# A nanobody against the helical face of an antibiotic biosynthesis monooxygenase

The nanobody covered a mostly helical surface on its target, an antibiotic biosynthesis monooxygenase from Acetobacteraceae. Alanines, valines, leucines and a tyrosine made much of this surface nonpolar, with histidines and acidic residues set among them. All structures and outcomes described here came from computation, and none was measured experimentally.

Target sequence: MTSPLTIVAEFRIPAEHRNHFLELCAYDSAHSVADESGCQRFEAVCPLDDPQTVILVEVYDDEAAFETHLATPHFKVFEVAVKELGADLVSLRKTARIAPAA

Starting nanobody: EVQLLESGGGEVQPGGSLRLSCAASGFTISLYITSWYRQAPGKQREWVSTILRGGKAYYAESVKGRFTISRDNAKNTLYLQMSSLRAEDTAVYYCARDNPNPTETKGDDLDVWGQGTLVTVKP

Predicted starting complex, target first:
């Protein structure tokens, strides 16, 4: 029995590219949930007091499901776009869910 | 009914150029993210290029600088201009519509793919 893997990734985005980055986050989210049987949730959120930060909260069945995500076409699009838009990955944390229970 | 119809494939010499076309019907192409993919014999389908609703384009590293994705909204058509073609570019090329709401239950919320057009770069 394995706990779901939660990824928390924080990006800092140049203001002039924020709207394009949000579109890419929505794209990655929609395809991850629809196309990956191992992706349970994929949410992009913005701190209310920091418009240049976007946080991705992604929930996968396990580490293997996350590795599958990294190999998808929609992640490849996101990965290239992050680089071209100058988005900075501030942190990425792999976490185990403590509550609610899986 | 939603359809994508590719054309423009064929045989070319190394270093040559081709323009692929993808005529969309049943939807407005500019309202969707649209992409090109390719599949070489014996290989998995791979991403080539994507154009966002606002026109920003992205490319796989293997084609960057050689291929250009574009669209003509008046003709409801997506294009892939390919230049400096190499043998490793030989593949069936597919265009695709990315569904903005893929969790919807109707058939129109699924990804739509064309039939493909073969590009052969001669040795």

Residues were numbered sequentially along each chain, not by an antibody scheme. In the starting model, the binder's CDR2 loop lay against target E23, L24 and the helix running from V77 to E84. CDR1 met target Y27, and CDR3 covered target Y27, A30, H31 and A34. The binder's framework also took part, with W47 resting on target K76, V77 and V80, and K64 forming a salt bridge with target E84. Each mutant was built from and compared with the current lead, initially this starting design.

## CDR2 and CDR3 along the helix from target E23 to D35

The first mutant was R53A+P102Y. Binder R53, in CDR2, had formed a salt bridge with target E23, and binder P102, in CDR3, had rested on target A30 and A34. The pair came out behind in the prediction, with no reliable placement on the target. Alanine could not have kept the salt bridge, and tyrosine may have altered the loop, but this mutant could not separate the two effects.

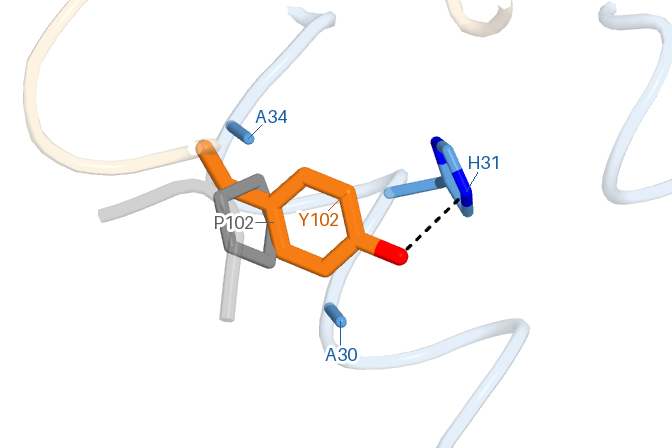
P102Y beside target A30, H31 and A34, with the old side chain in gray, the new one in orange and target residues in blue. In every panel, a dashed line is a polar contact in that particular model; the discussion ignores those that don't recur across predictions.

D108R reversed the charge of a CDR3 residue that had no consistent contact with the target. In the prediction it fell behind the current lead, and its bound position was uncertain. A positive charge might have seemed suited to the acidic target D35 nearby, and the contacts did not explain the loss.

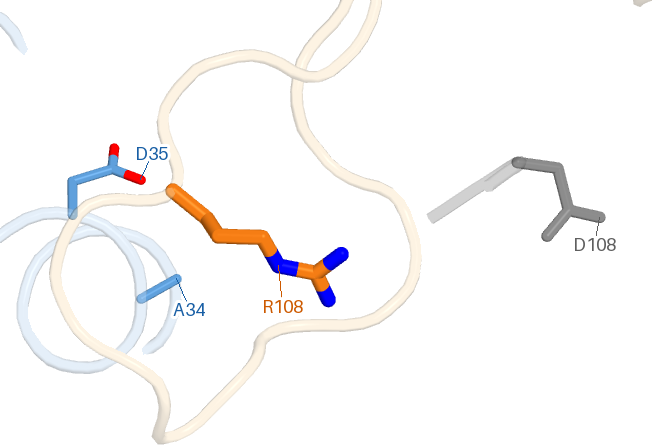
D108R, with the mutant laid onto the earlier design's pose near target A34 and D35.

R53Y put an aromatic ring in place of the binder arginine paired with target E23. This mutant came out behind, and the prediction did not settle on a bound arrangement. Tyrosine offered bulk and a hydroxyl but no positive charge, so loss of the salt bridge was the likely cost.

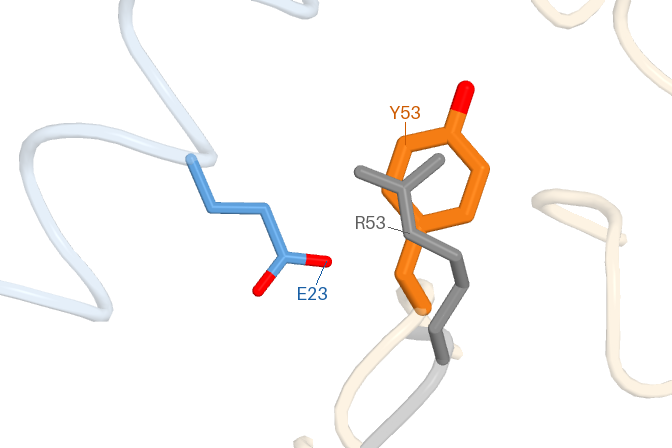
R53Y beside target E23.

D111K changed a CDR3 aspartate that sat close to the like charge of target D35. The prediction put it about level with the current lead, and it was not kept. The lysine found no lasting partner on the target, and the lack of benefit suggested that the original repulsion had cost little.

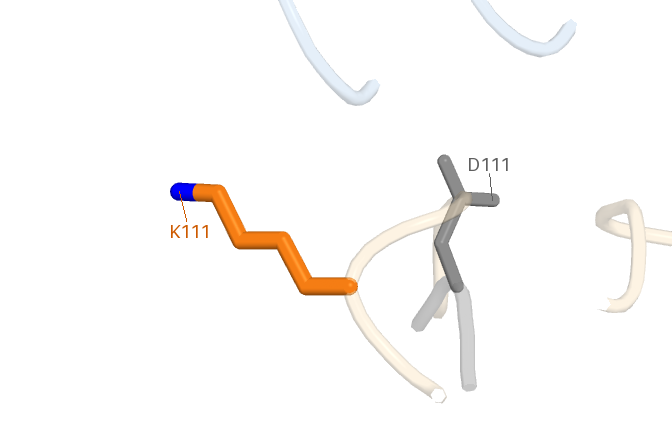
D111K, with the old binder laid onto the new pose and no target residue close enough to draw.

P102Y was then made alone, replacing the binder proline that lay on target A30 and A34. It finished behind in the prediction and could not be placed with confidence. This change was therefore unfavorable even with binder R53 intact, perhaps because proline's restricted backbone helped shape CDR3.

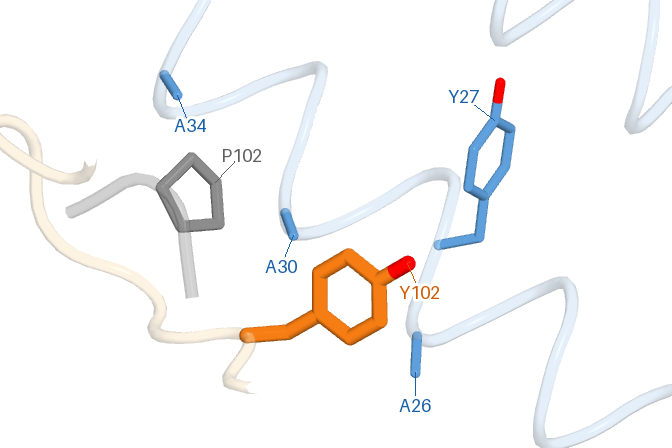
P102Y, with the mutant laid onto the earlier design's pose near target A26, Y27, A30 and A34.

## The small residues of CDR2

T50Y enlarged a binder threonine that had sat against target V77. The mutant came out behind in the prediction, without a dependable model of the complex. The space near target L24, V77 and A81 may have been too tight for a tyrosine ring.

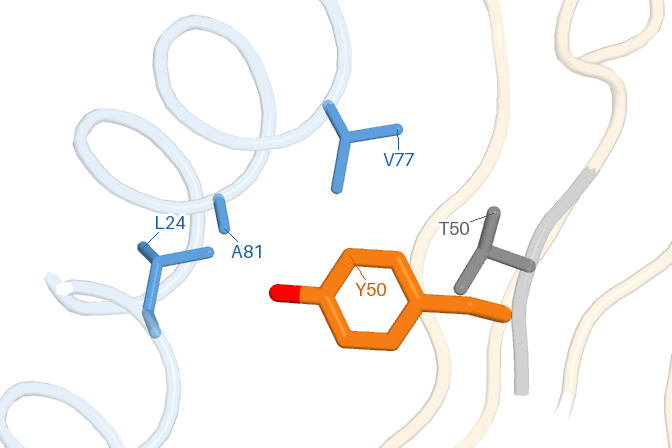
T50Y near target L24, V77 and A81.

G54S added a small polar side chain where the binder's glycine had made no regular contact. It came out ahead in the prediction and became the current lead. The serine only grazed target H20 and E23, but contacts also shifted in CDR3. Binder D98 gained a backbone hydrogen bond to target H31, binder P100 settled on target A30 and H31, and binder P102 left target A30. Serine, being less flexible than glycine, may have steadied the CDR2 turn and adjusted how the whole nanobody sat.

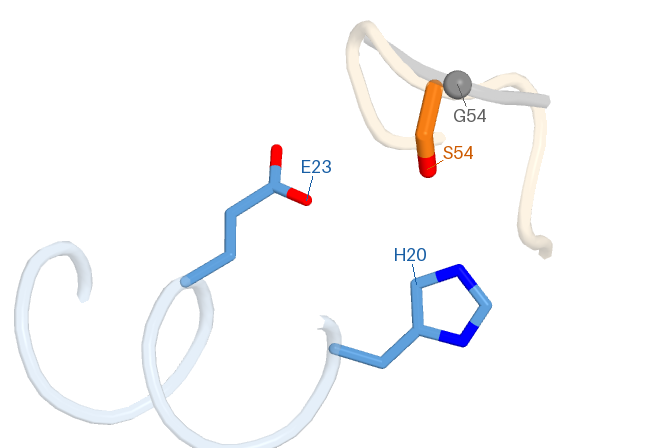
G54S beside target H20 and E23.

## The CDR3 loop near target A30 to D35

E104P replaced a binder glutamate that had only brushed target A34. The prediction placed it ahead, and it joined G54S in the current lead. The proline lay against target A30 and V33, and binder L110 gained contact with target A30 and A34. Meanwhile, binder D98 lost its hydrogen bond to target Y27 and its backbone hydrogen bond to target H31, binder P100 left target A30, and binder D111 was again close to target D35. A rigid, nonpolar residue probably suited this alanine and valine patch well enough to outweigh those costs.

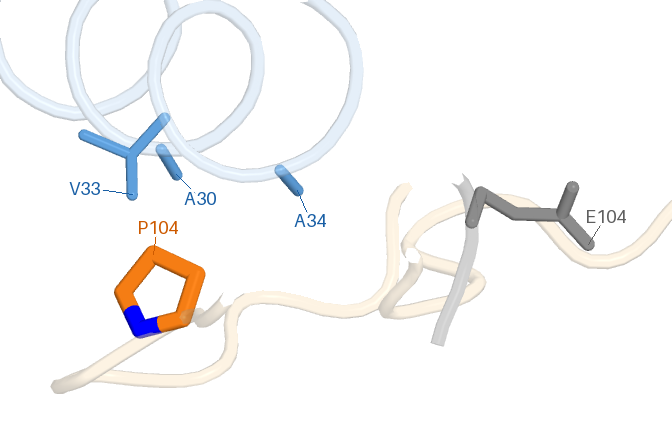
E104P, with the old binder laid onto the new pose beside target A30, V33 and A34.

D108K put a positive charge on a binder position in light contact with target A34 and D35. It came out far behind in the prediction, and no trustworthy pose emerged. As with arginine here, the contacts offered no explanation, although the aspartate may have supported the loop's own conformation.

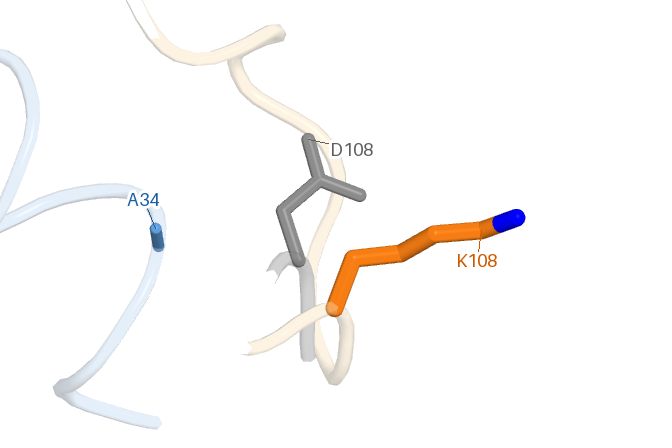
D108K near target A34.

N101G removed a binder side chain that had just reached target A30. This mutant landed far behind the current lead in the prediction. The glycine held no contact, and CDR2 shifted as well: binder R53 lost its salt bridge with target E23, and binder S54 traded a hydrogen bond to target H20 for hydrogen bonds to E23. In CDR1, I33 also lost contact with target E23. Extra flexibility in CDR3 may have disturbed the fit well beyond the changed residue.

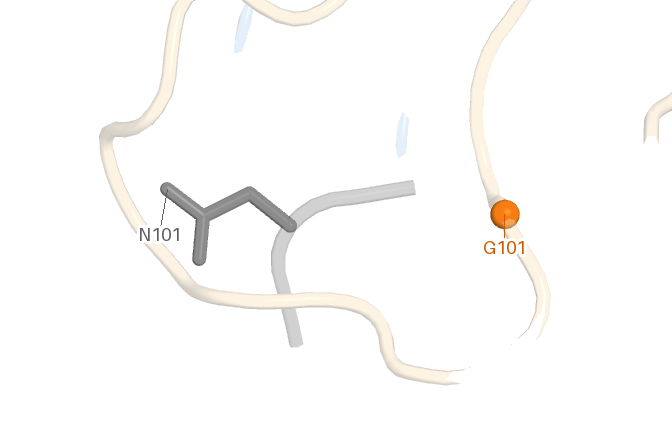
N101G, with the old binder laid onto the new pose and no target residue near enough to draw.

## Target E23 and the neighboring nonpolar patches

R53Y was repeated with G54S+E104P in place, where the binder arginine still formed its salt bridge with target E23. Here it came out far behind in the prediction, again with an unresolved pose. Both backgrounds thus pointed to a need for positive charge opposite that glutamate.

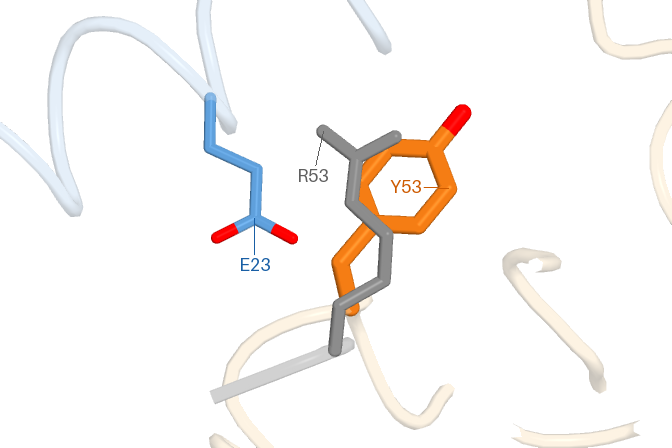
R53Y opposite target E23.

L110D exchanged the CDR3 leucine lying on target A30, H31 and A34 for an aspartate. The prediction left it far behind and gave no reliable complex. Burying a carboxylate against alanine methyl groups would strip away its water with little in return, and nearby target D35 may have added repulsion.

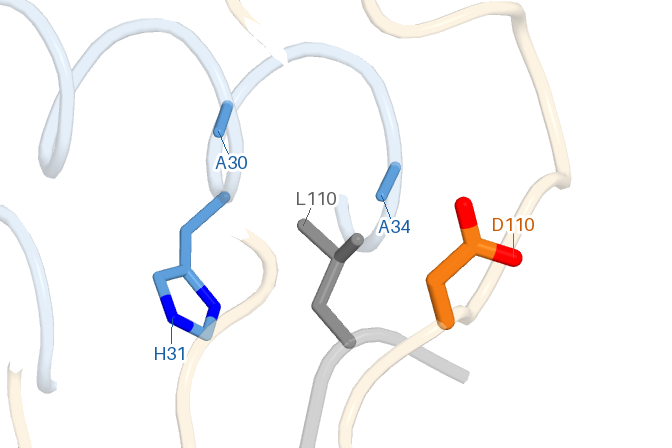
L110D beside target A30, H31 and A34.

Y58N shortened the CDR2 residue that had spanned target L24, V80, A81 and E84. It ended far behind in the prediction, with no convincing placement. The small, polar asparagine probably could not cover the broad, largely nonpolar patch that the ring had occupied.

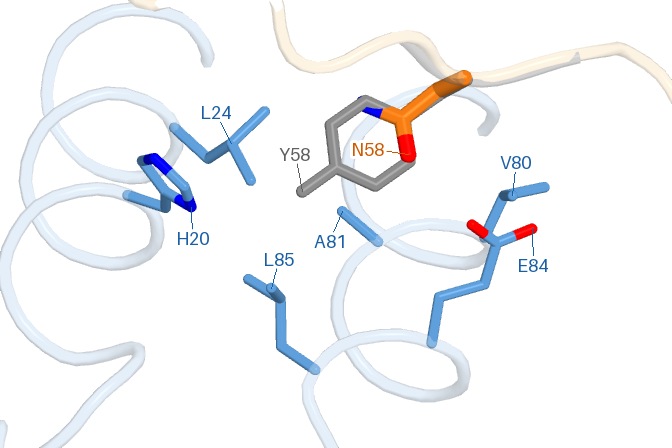
Y58N, with the mutant laid onto the earlier design's pose near target H20, L24, V80, A81, E84 and L85.

D98L placed a nonpolar side chain where the binder's aspartate had leaned on target Y27 and hydrogen-bonded to target H31. The mutant came out far behind, and the prediction could not seat it confidently. Leucine's side chain could not form that hydrogen bond, which suggested that polar pairing mattered more here than added nonpolar surface.

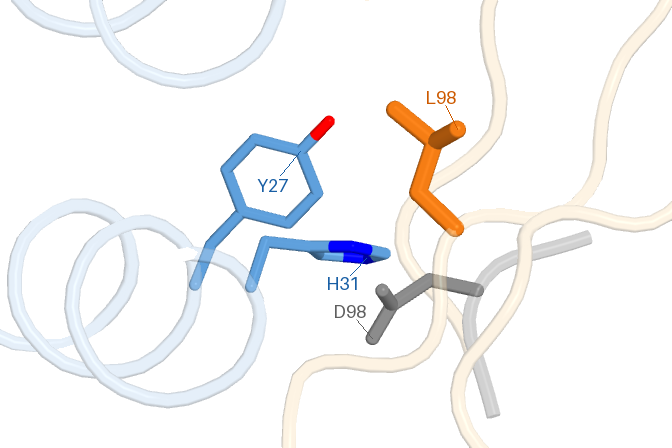
D98L beside target Y27 and H31.

## CDR3 at the helix end and the adjoining target loop

P102Y+T105V changed two CDR3 residues. In the current lead, P102 had no persistent contact, while T105 lightly touched target V33 and A34. The combination came out behind in the prediction. The tyrosine reached target A26, and the valine skimmed target A34. The new contact may not have repaid the loss of proline's backbone constraint, consistent with P102Y alone, but the share due to T105V remained unknown.

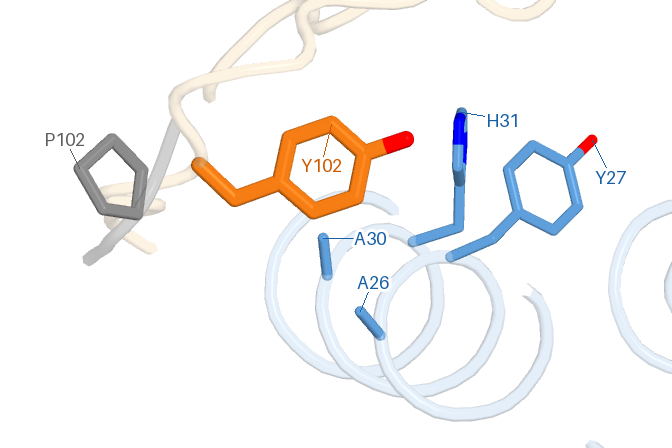
P102Y near target A26, Y27, A30 and H31.

K106R+L110V kept the chemical class of both binder residues. K106 had hydrogen-bonded to the backbone of target V33 and C39 and lain along target E36 and S37, while L110 had covered target A30, H31 and A34. In the prediction the pair dropped far behind, with no well-defined pose. Arginine's broad, flat end may have fitted poorly where lysine's compact amine met the backbone, or valine may have been too short for its patch. Neither change was tested alone.

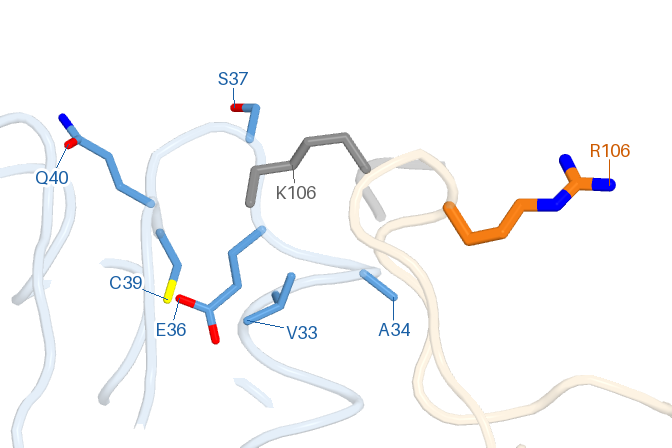
K106R, with the mutant laid onto the earlier design's pose near target V33, A34, E36, S37, C39 and Q40.

## CDR2 between target H20 and L85

K56F+Y58F put phenylalanine at two binder positions. K56 had lain against target H20, and Y58 against target L24, V80, A81 and E84. This mutant came out ahead in the prediction, and both changes were carried into the current lead. Binder F56 contacted target H17, H20 and L85, while F58 kept the tyrosine's partners and added target L85. The rings plausibly formed a more continuous nonpolar surface across the two helices, although neither change could be credited separately. Taken with Y58N, the result suggested that the ring at position 58 mattered more than its hydroxyl.

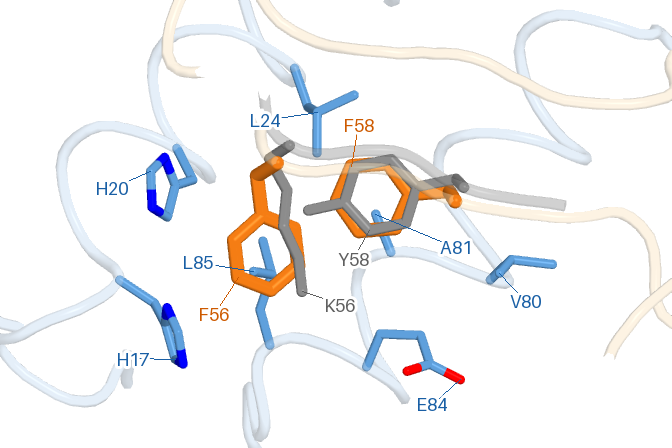
K56F+Y58F among target H17, H20, L24, V80, A81, E84 and L85.

## CDR3 around target A34

D108K was made in this background too, where the binder aspartate still brushed target A34 and D35. The prediction put it behind the current lead. The lysine kept the same faint contacts, and binder D111 no longer sat near the like charge of target D35, so the contacts did not account for the decline. No salt bridge appeared, a reminder that nearby opposite charges need not pair.

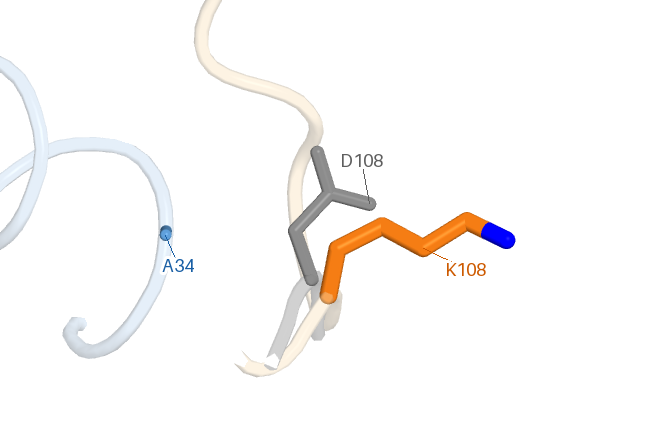
D108K beside target A34.

L110F put a larger, aromatic side chain in place of the binder leucine on target A30, H31 and A34. It came out behind in the prediction. The phenylalanine made no stable contact, and distant parts of the interface changed. Binder S54 gained hydrogen bonds to target E23, and binder F56 reached target E84. However, binder Y37 lost its hydrogen bond to target Y27, binder W47 left target K76, and binder F58 left target L24. The ring was probably a poor shape for the leucine's place and may have shifted the nanobody.

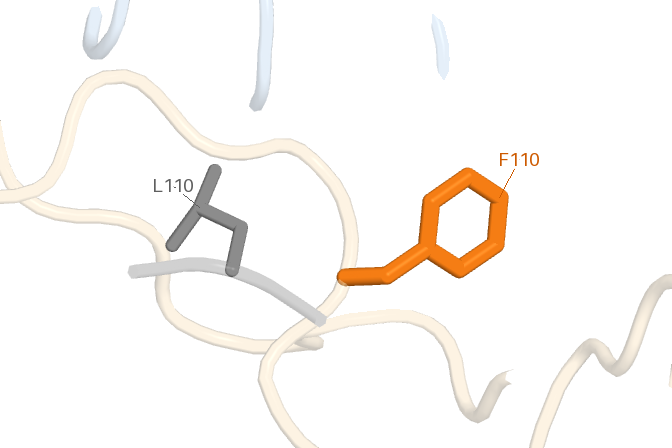
L110F, with the old binder laid onto the new pose and no target residue within drawing range.

## The whole interface

The best design overall was G54S+K56F+Y58F+E104P. It came out far ahead of the starting nanobody in the prediction, with moderate confidence in its modelled interface.

Final nanobody: EVQLLESGGGEVQPGGSLRLSCAASGFTISLYITSWYRQAPGKQREWVSTILRSGFAFYAESVKGRFTISRDNAKNTLYLQMSSLRAEDTAVYYCARDNPNPTPTKGDDLDVWGQGTLVTVKP

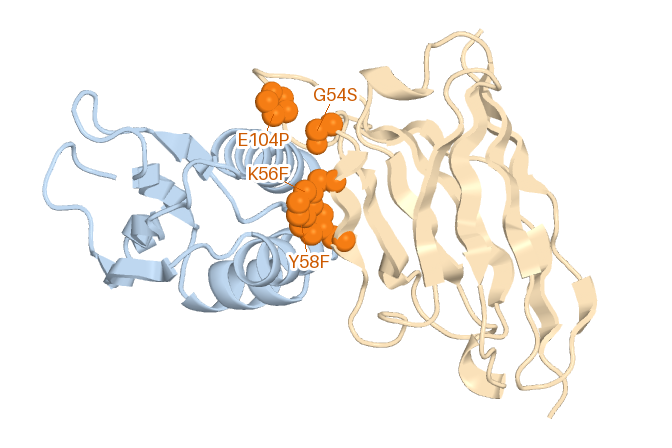
The whole final complex, with the target in pale blue, the binder in pale orange and side chains that differ from the start as orange spheres.

In the binder's CDR2, the predictions favored arginine at 53 opposite target E23, a small polar serine at 54 hydrogen-bonded to target H20, and phenylalanines together at 56 and 58 over the patch around target H20, L24 and L85. Binder I33, Y37, W47, L52 and K64 also contacted the target but were never varied.

In CDR3, they favored aspartate at 98 beside target Y27 and H31, proline at 104 on target A30 and V33, and leucine at 110, where a mid-sized aliphatic side chain seemed to fit best. Binder K106 and G107 hydrogen-bonded to the target's backbone at and beyond the helix end, though their individual importance was not established.

The predictions disfavored removing the binder's charge at 53 or ring at 58, and placing tyrosine at 50, leucine at 98, or an acidic or aromatic residue at 110. They also disfavored glycine at 101, tyrosine at 102 and positive charge at 108, although these positions made little contact in the later leads. Overall, they favored closely fitted nonpolar contacts on the helices, added while preserving the salt bridge to target E23 and the residues likely to hold CDR3 in shape.